Fitting an antibody to a charged helix and loop surface

A surface rich in lysine, glutamate and glycine poses a chemical problem: its long, charged side chains are comfortable in water, and its exposed backbone needs precisely placed hydrogen-bond partners. Our target, a CsbD-like domain-containing protein from Flavobacteriaceae, presents such a site. All structures and outcomes here are computed, not measured.

Target: MGEKWQKKGNLICTFNQRILKLKIMNNDQLEGKWKQIKGSFKQKYGDLTDDDTTYTEGKFDELLGRLQEKTGRGKEELKREIDNW

Starting antibody Fv: VH: EVQLQESGPSLVKPSQTLSLTCSVTGDSITSYARSWIRKFPGNKLEYMGYINAGGGTGYHPSLKSRISITRDTSKNQYYLQLNSVTTEDTATYYCARFIFSYWGQGTSVTVSS VL: DIVLTQSPATLSVTPGDSVSLSCRASQSVGSSLHWYQQKSHESPRLLIKYASTLESGIPSRFSGSGSGTDFTLSINSVETEDFGMYFCQQDYSQLYTFGGGTKLEIK

Numbering runs sequentially along each chain, and antibody residues are marked heavy or light. At the outset, the heavy chain mainly meets target Q68 through G72, while light CDR-L3 reaches as far as target E77. Each candidate is built on the working design, the best so far, and compared with it.

Light D91T, in CDR-L3, is predicted to make the binder stickier. The backbone hydrogen bond to target Q68 survives, while the one to target K75 goes, as does the heavy S31 bond to target K70. Light Y92 now packs against target K75, and light S93 bonds to target E76. Shedding a negative charge may help this loop settle beside the target's glutamates. This becomes the working design.

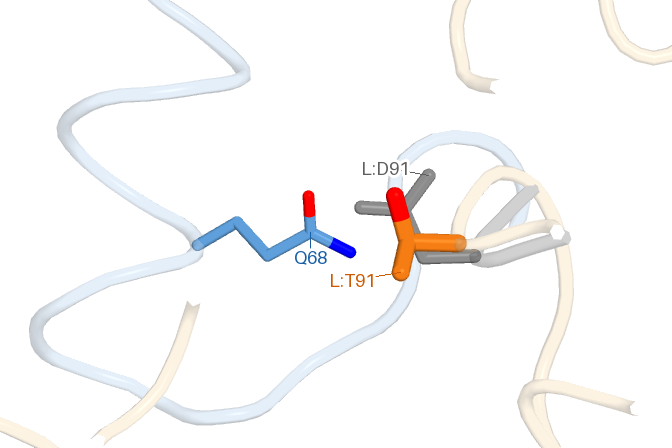
Light D91T beside target Q68, with the old side chain gray, the new one orange and target residues blue. Dashes in these pictures mark polar contacts in a single prediction; a bond that most other predictions lack is treated as absent in the text.

With heavy A53R + F98Y and light T91D + Y96I, the working design is expected to remain much the better binder. The candidate has no reliable modelled position. Heavy A53 had rested against target K70, where arginine could bring crowding and repulsion, and isoleucine lacks the hydroxyl that light Y96 offered the backbone of target G72, R73 and G74. No single cause is isolated.

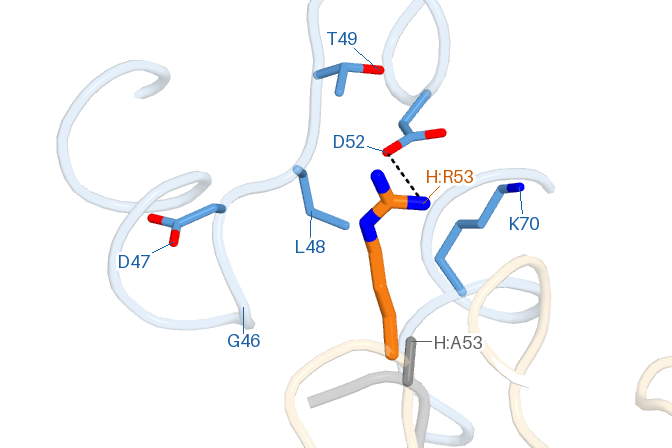
Heavy A53R near target G46, D47, L48 and K70.

The heavy S31G + Y32W + A33G + G54D variant is predicted to bind far less tightly, and its placement is uncertain. In CDR-H1, heavy Y32 had packed on target E69 while heavy A33 bonded to its backbone. Glycines might loosen that loop, and heavy D54 would put an acid where the backbone had bonded to acidic target D47.

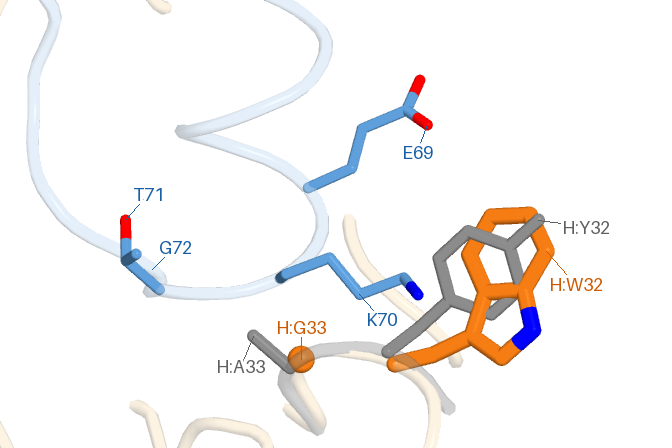
Heavy A33G + Y32W, laid onto the earlier pose, near target E69, K70, T71 and G72.

Heavy A53S with light Q94D + L95P + Y96L strengthens predicted binding. In CDR-H2, heavy S53 keeps alanine's contacts and adds hydrogen bonds to the backbone of target Y45 and K70. Light D94 bonds to the backbone of target G74, despite lying near the like charge of target E77. Light L96 gives up tyrosine's bonds to that loop, and light P95 has no lasting contact. The new backbone bonds plausibly outweigh the losses, though credit is shared. All four replacements are carried forward.

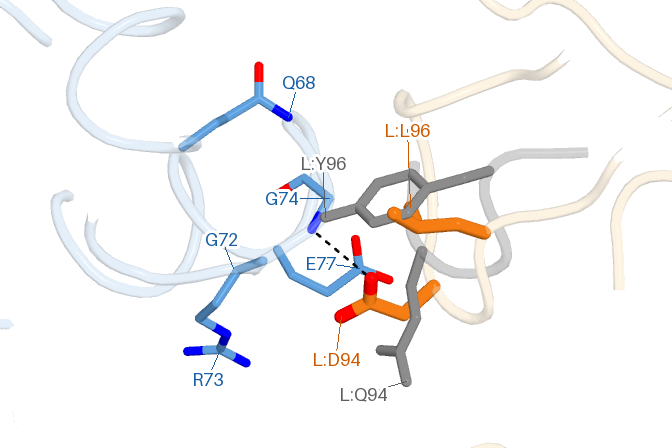
Light Q94D + Y96L near target Q68, G72, R73, G74 and E77.

If heavy N52W + S53M + F98Y and light D94W go in, the working design is expected to stay ahead. Heavy M53 reaches target D47 and L48, and heavy Y98 bonds to target Q68 and R73. However, heavy 52, heavy 53 and light 94 all lose their side-chain bonds to target backbone. Extra bulk seems a poor substitute for them.

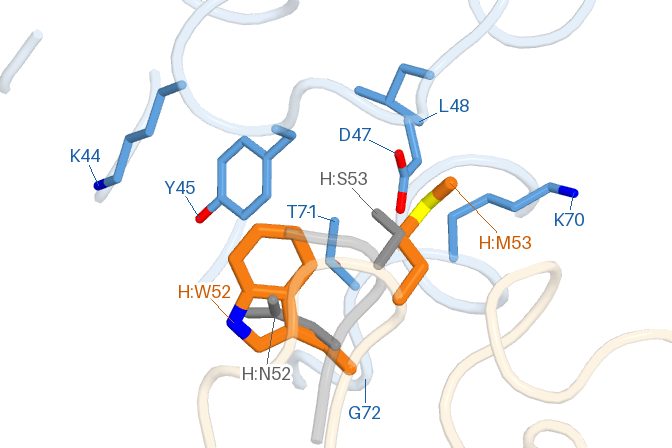
Heavy S53M + N52W near target Y45, D47, L48, K70 and T71.

The candidate with heavy A33Q + Y50L + F98N and light S93Q is predicted to bind much more weakly, with no dependable pose. It removes the rings of heavy Y50, which lay on target G72, and heavy F98, which lay on target Q68 and E69. Losing those flat surfaces, or crowding heavy 33, could be responsible.

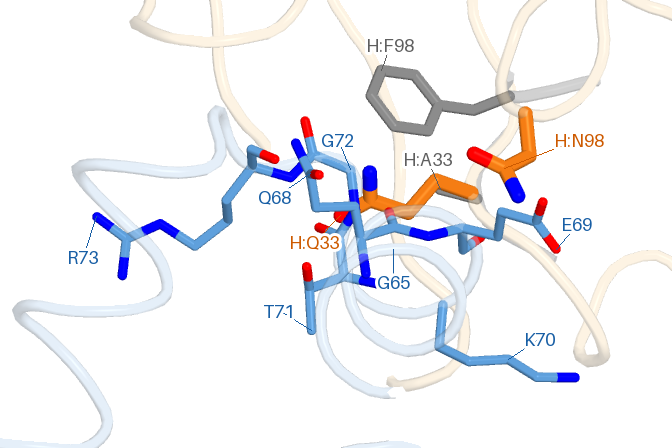
Heavy A33Q + F98N, laid onto the earlier pose, near target Q68, E69 and G72.

Heavy N52D leaves predicted stickiness about unchanged. Aspartate still packs on target Y45 and T71, but trades a hydrogen bond to the target T71 backbone for a salt bridge with target R73. Nearby contacts grow, while light S93 loses its bond to target E77. These changes appear to cancel, and the working design stays.

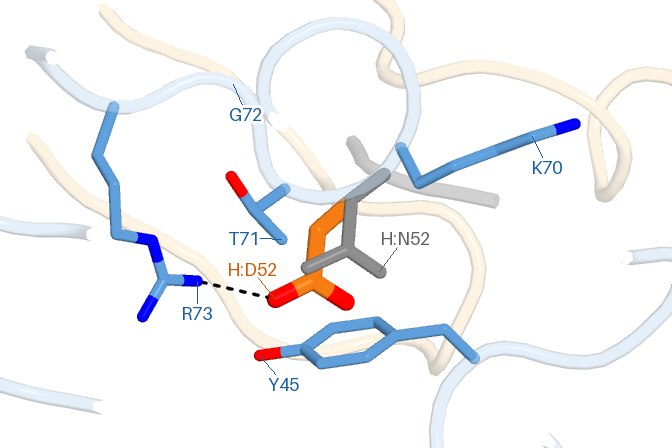
Heavy N52D near target Y45, T71, G72 and R73.

Given heavy Y32H + N52I + I99R and light Y92L, the working design should keep a wide lead in predicted binding. The candidate cannot be placed with confidence. It replaces the tyrosines packed on target E69 and E76, removes a polar partner for target T71, and adds charge at heavy 99, which only grazed target E69. Any of these might contribute.

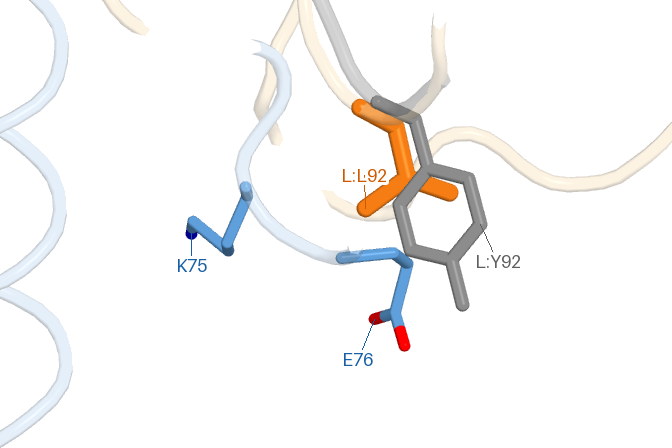
Light Y92L beside target K75 and E76.

The heavy S31W + A33N + G54V and light Y92G variant is predicted to bind far less tightly, again without a trustworthy pose. Heavy 31, heavy 33 and light 92 had all bonded to the target through their backbones. Such bonds depend on loop shape, which added bulk or a flexible glycine could disturb.

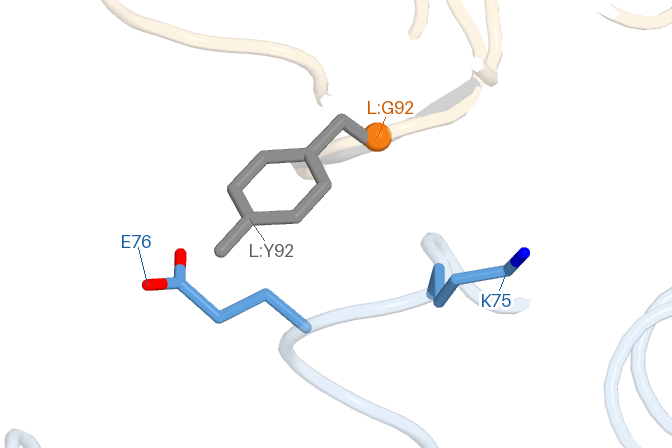
Light Y92G, laid onto the earlier pose, beside target K75 and E76.

Light Y50I, in CDR-L2, makes the modelled binder neither more nor less sticky. Tyrosine only brushed target G65, Q68 and K75, and isoleucine makes no persistent contact, so there seems little to lose. The replacement is not kept.

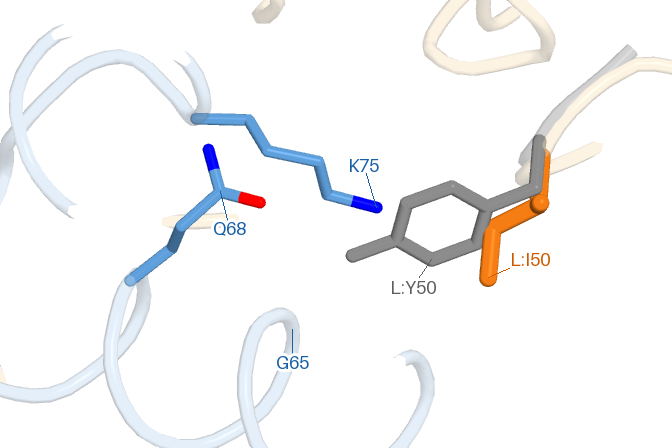
Light Y50I near target G65, Q68 and K75.

If light D94K goes ahead, the working design is predicted to be the better binder. Lysine turns an apparent repulsion with target E77 into a salt bridge, yet loses the bonds to the target G74 backbone and to target E77 through its own backbone. Light S93 also releases target E77. A short hydrogen-bond acceptor apparently serves better here than an exposed charge pair.

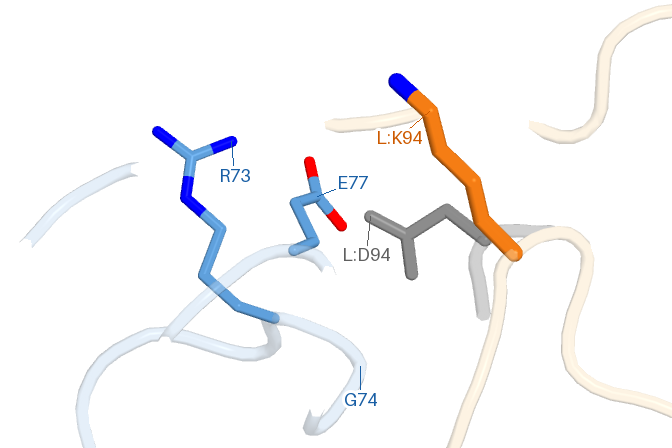
Light D94K near target R73, G74 and E77.

The heavy S53A + G54S and light T91D + D94Q variant has weaker predicted binding. Heavy A53 cannot make serine's side-chain bonds, and light Q94 bonds to the backbone of target G72 instead of G74. Heavy S54 picks up packing on target Y45 as heavy N52 loses it, while light D91 keeps threonine's contacts. The result supports the three reverted positions as a group.

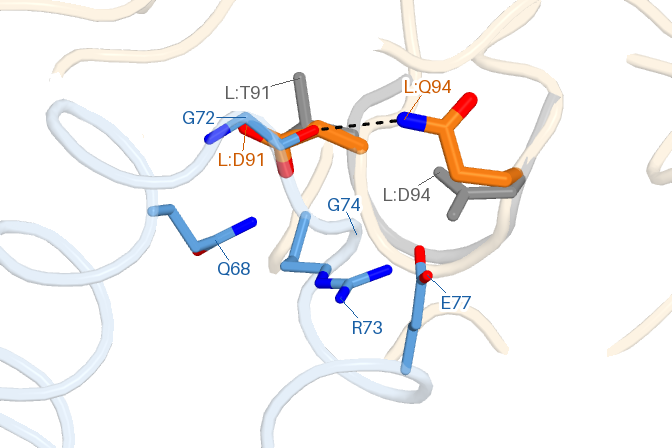
Light D94Q + T91D near target Q68, G72, G74 and E77.

Light Y50N has little effect on computed stickiness and is left out. Like isoleucine, asparagine loses the glancing contacts with target G65, Q68 and K75. Polar and nonpolar replacements behave alike, suggesting a peripheral position.

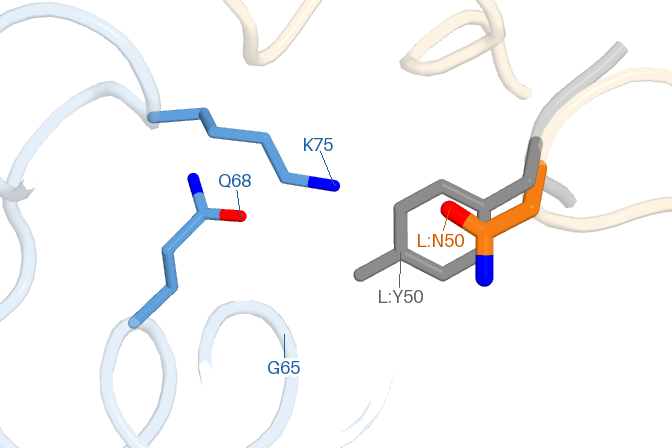
Light Y50N near target G65, Q68 and K75.

With heavy A33Q + Y50A and light Y50H + D94N, the working design is expected to remain far superior, and no convincing pose emerges. Since light 50 tolerates other replacements, suspicion falls on enlarging heavy 33 beside target E69, stripping the ring from target G72, or altering the light 94 partner of target G74.

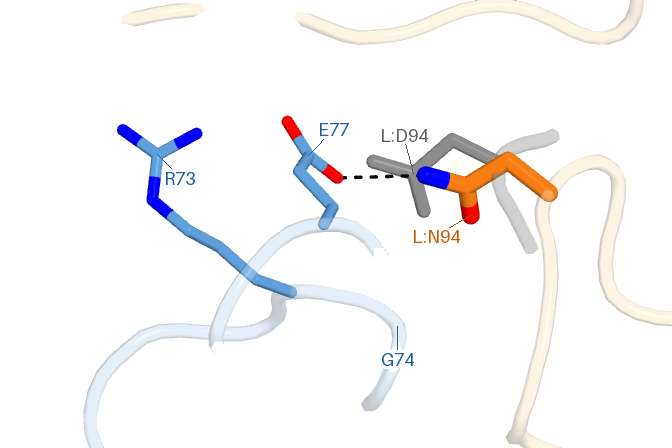
Light D94N near target R73, G74 and E77.

The heavy S31L + N52D + S53T and light S52T variant is predicted to bind more tightly. Heavy T53 preserves serine's bonds while adding a methyl group, and heavy L31 retains the backbone bond to target K70. Heavy D52 packs on target Y45 and T71, this time without a salt bridge, and light T52 has no steady contact. Framework residue heavy Y47 bonds to the target G72 backbone, heavy Y50 packs on target T71, and light D94 packs on target R73. Heavy N52D alone was neutral, so the gain probably needs the other replacements. This is the new working design.

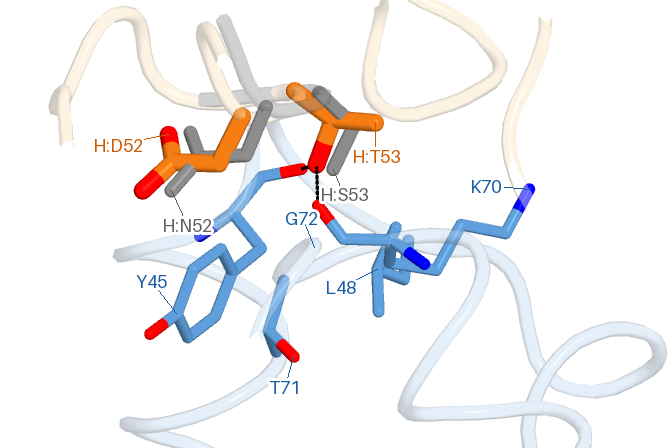
Heavy S53T + N52D near target Y45, L48, K70, T71 and G72.

Light S93Y leaves the binder about as sticky in the model. Tyrosine packs on target E76 where serine had hydrogen-bonded, and neighbouring light Y92 now supplies a bond to that glutamate and packs on target K75. The exchange looks even, so serine stays.

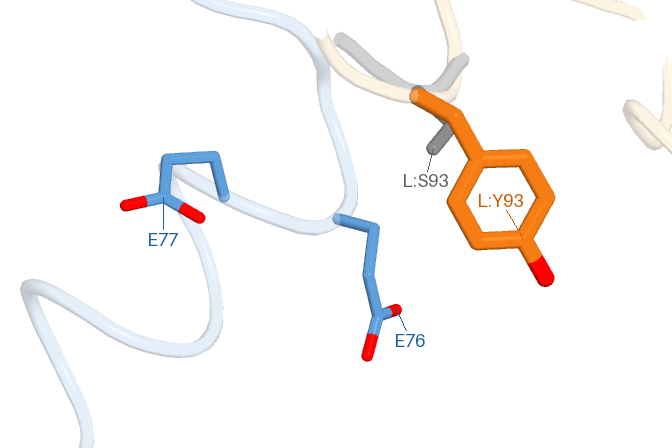
Light S93Y beside target E76 and E77.

The best design overall carries heavy S31L + N52D + A53T and light S52T + D91T + Q94D + L95P + Y96L. It has a confidently modelled interface and is predicted to bind far better than the start.

Final design: VH: EVQLQESGPSLVKPSQTLSLTCSVTGDSITLYARSWIRKFPGNKLEYMGYIDTGGGTGYHPSLKSRISITRDTSKNQYYLQLNSVTTEDTATYYCARFIFSYWGQGTSVTVSS VL: DIVLTQSPATLSVTPGDSVSLSCRASQSVGSSLHWYQQKSHESPRLLIKYATTLESGIPSRFSGSGSGTDFTLSINSVETEDFGMYFCQQTYSDPLTFGGGTKLEIK

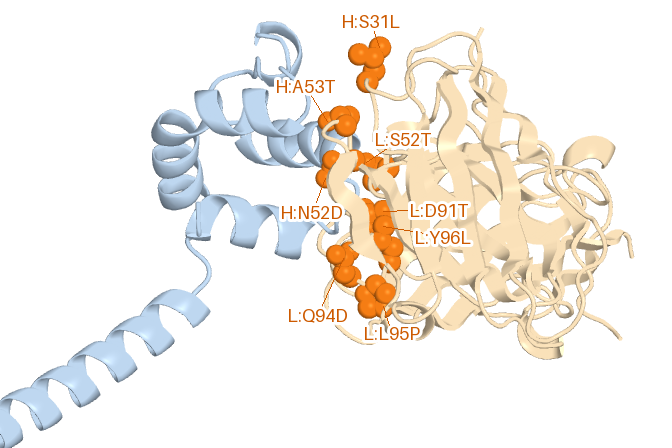
The final complex, with the target pale blue, the binder pale orange and side chains differing from the start as orange spheres.

The predictions favor a binder that pairs with this target's backbone. Heavy 53 suits a small hydroxyl side chain, serine or threonine, facing target Y45 and K70. Light 94 suits aspartate directed at target G74, and light 91 prefers threonine to aspartate beside target Q68. Heavy 52 accepts asparagine or aspartate, light 93 serine or tyrosine, and light 50 varies with little effect.

They also favor keeping heavy A33 small and retaining the rings of heavy Y32, Y50 and F98 and light Y92 against the stretch from target Q68 to E76, although these positions were only changed in combinations. The modelled results argue against bulky residues at heavy 52 and 53, and against giving up backbone hydrogen bonds for an inviting salt bridge.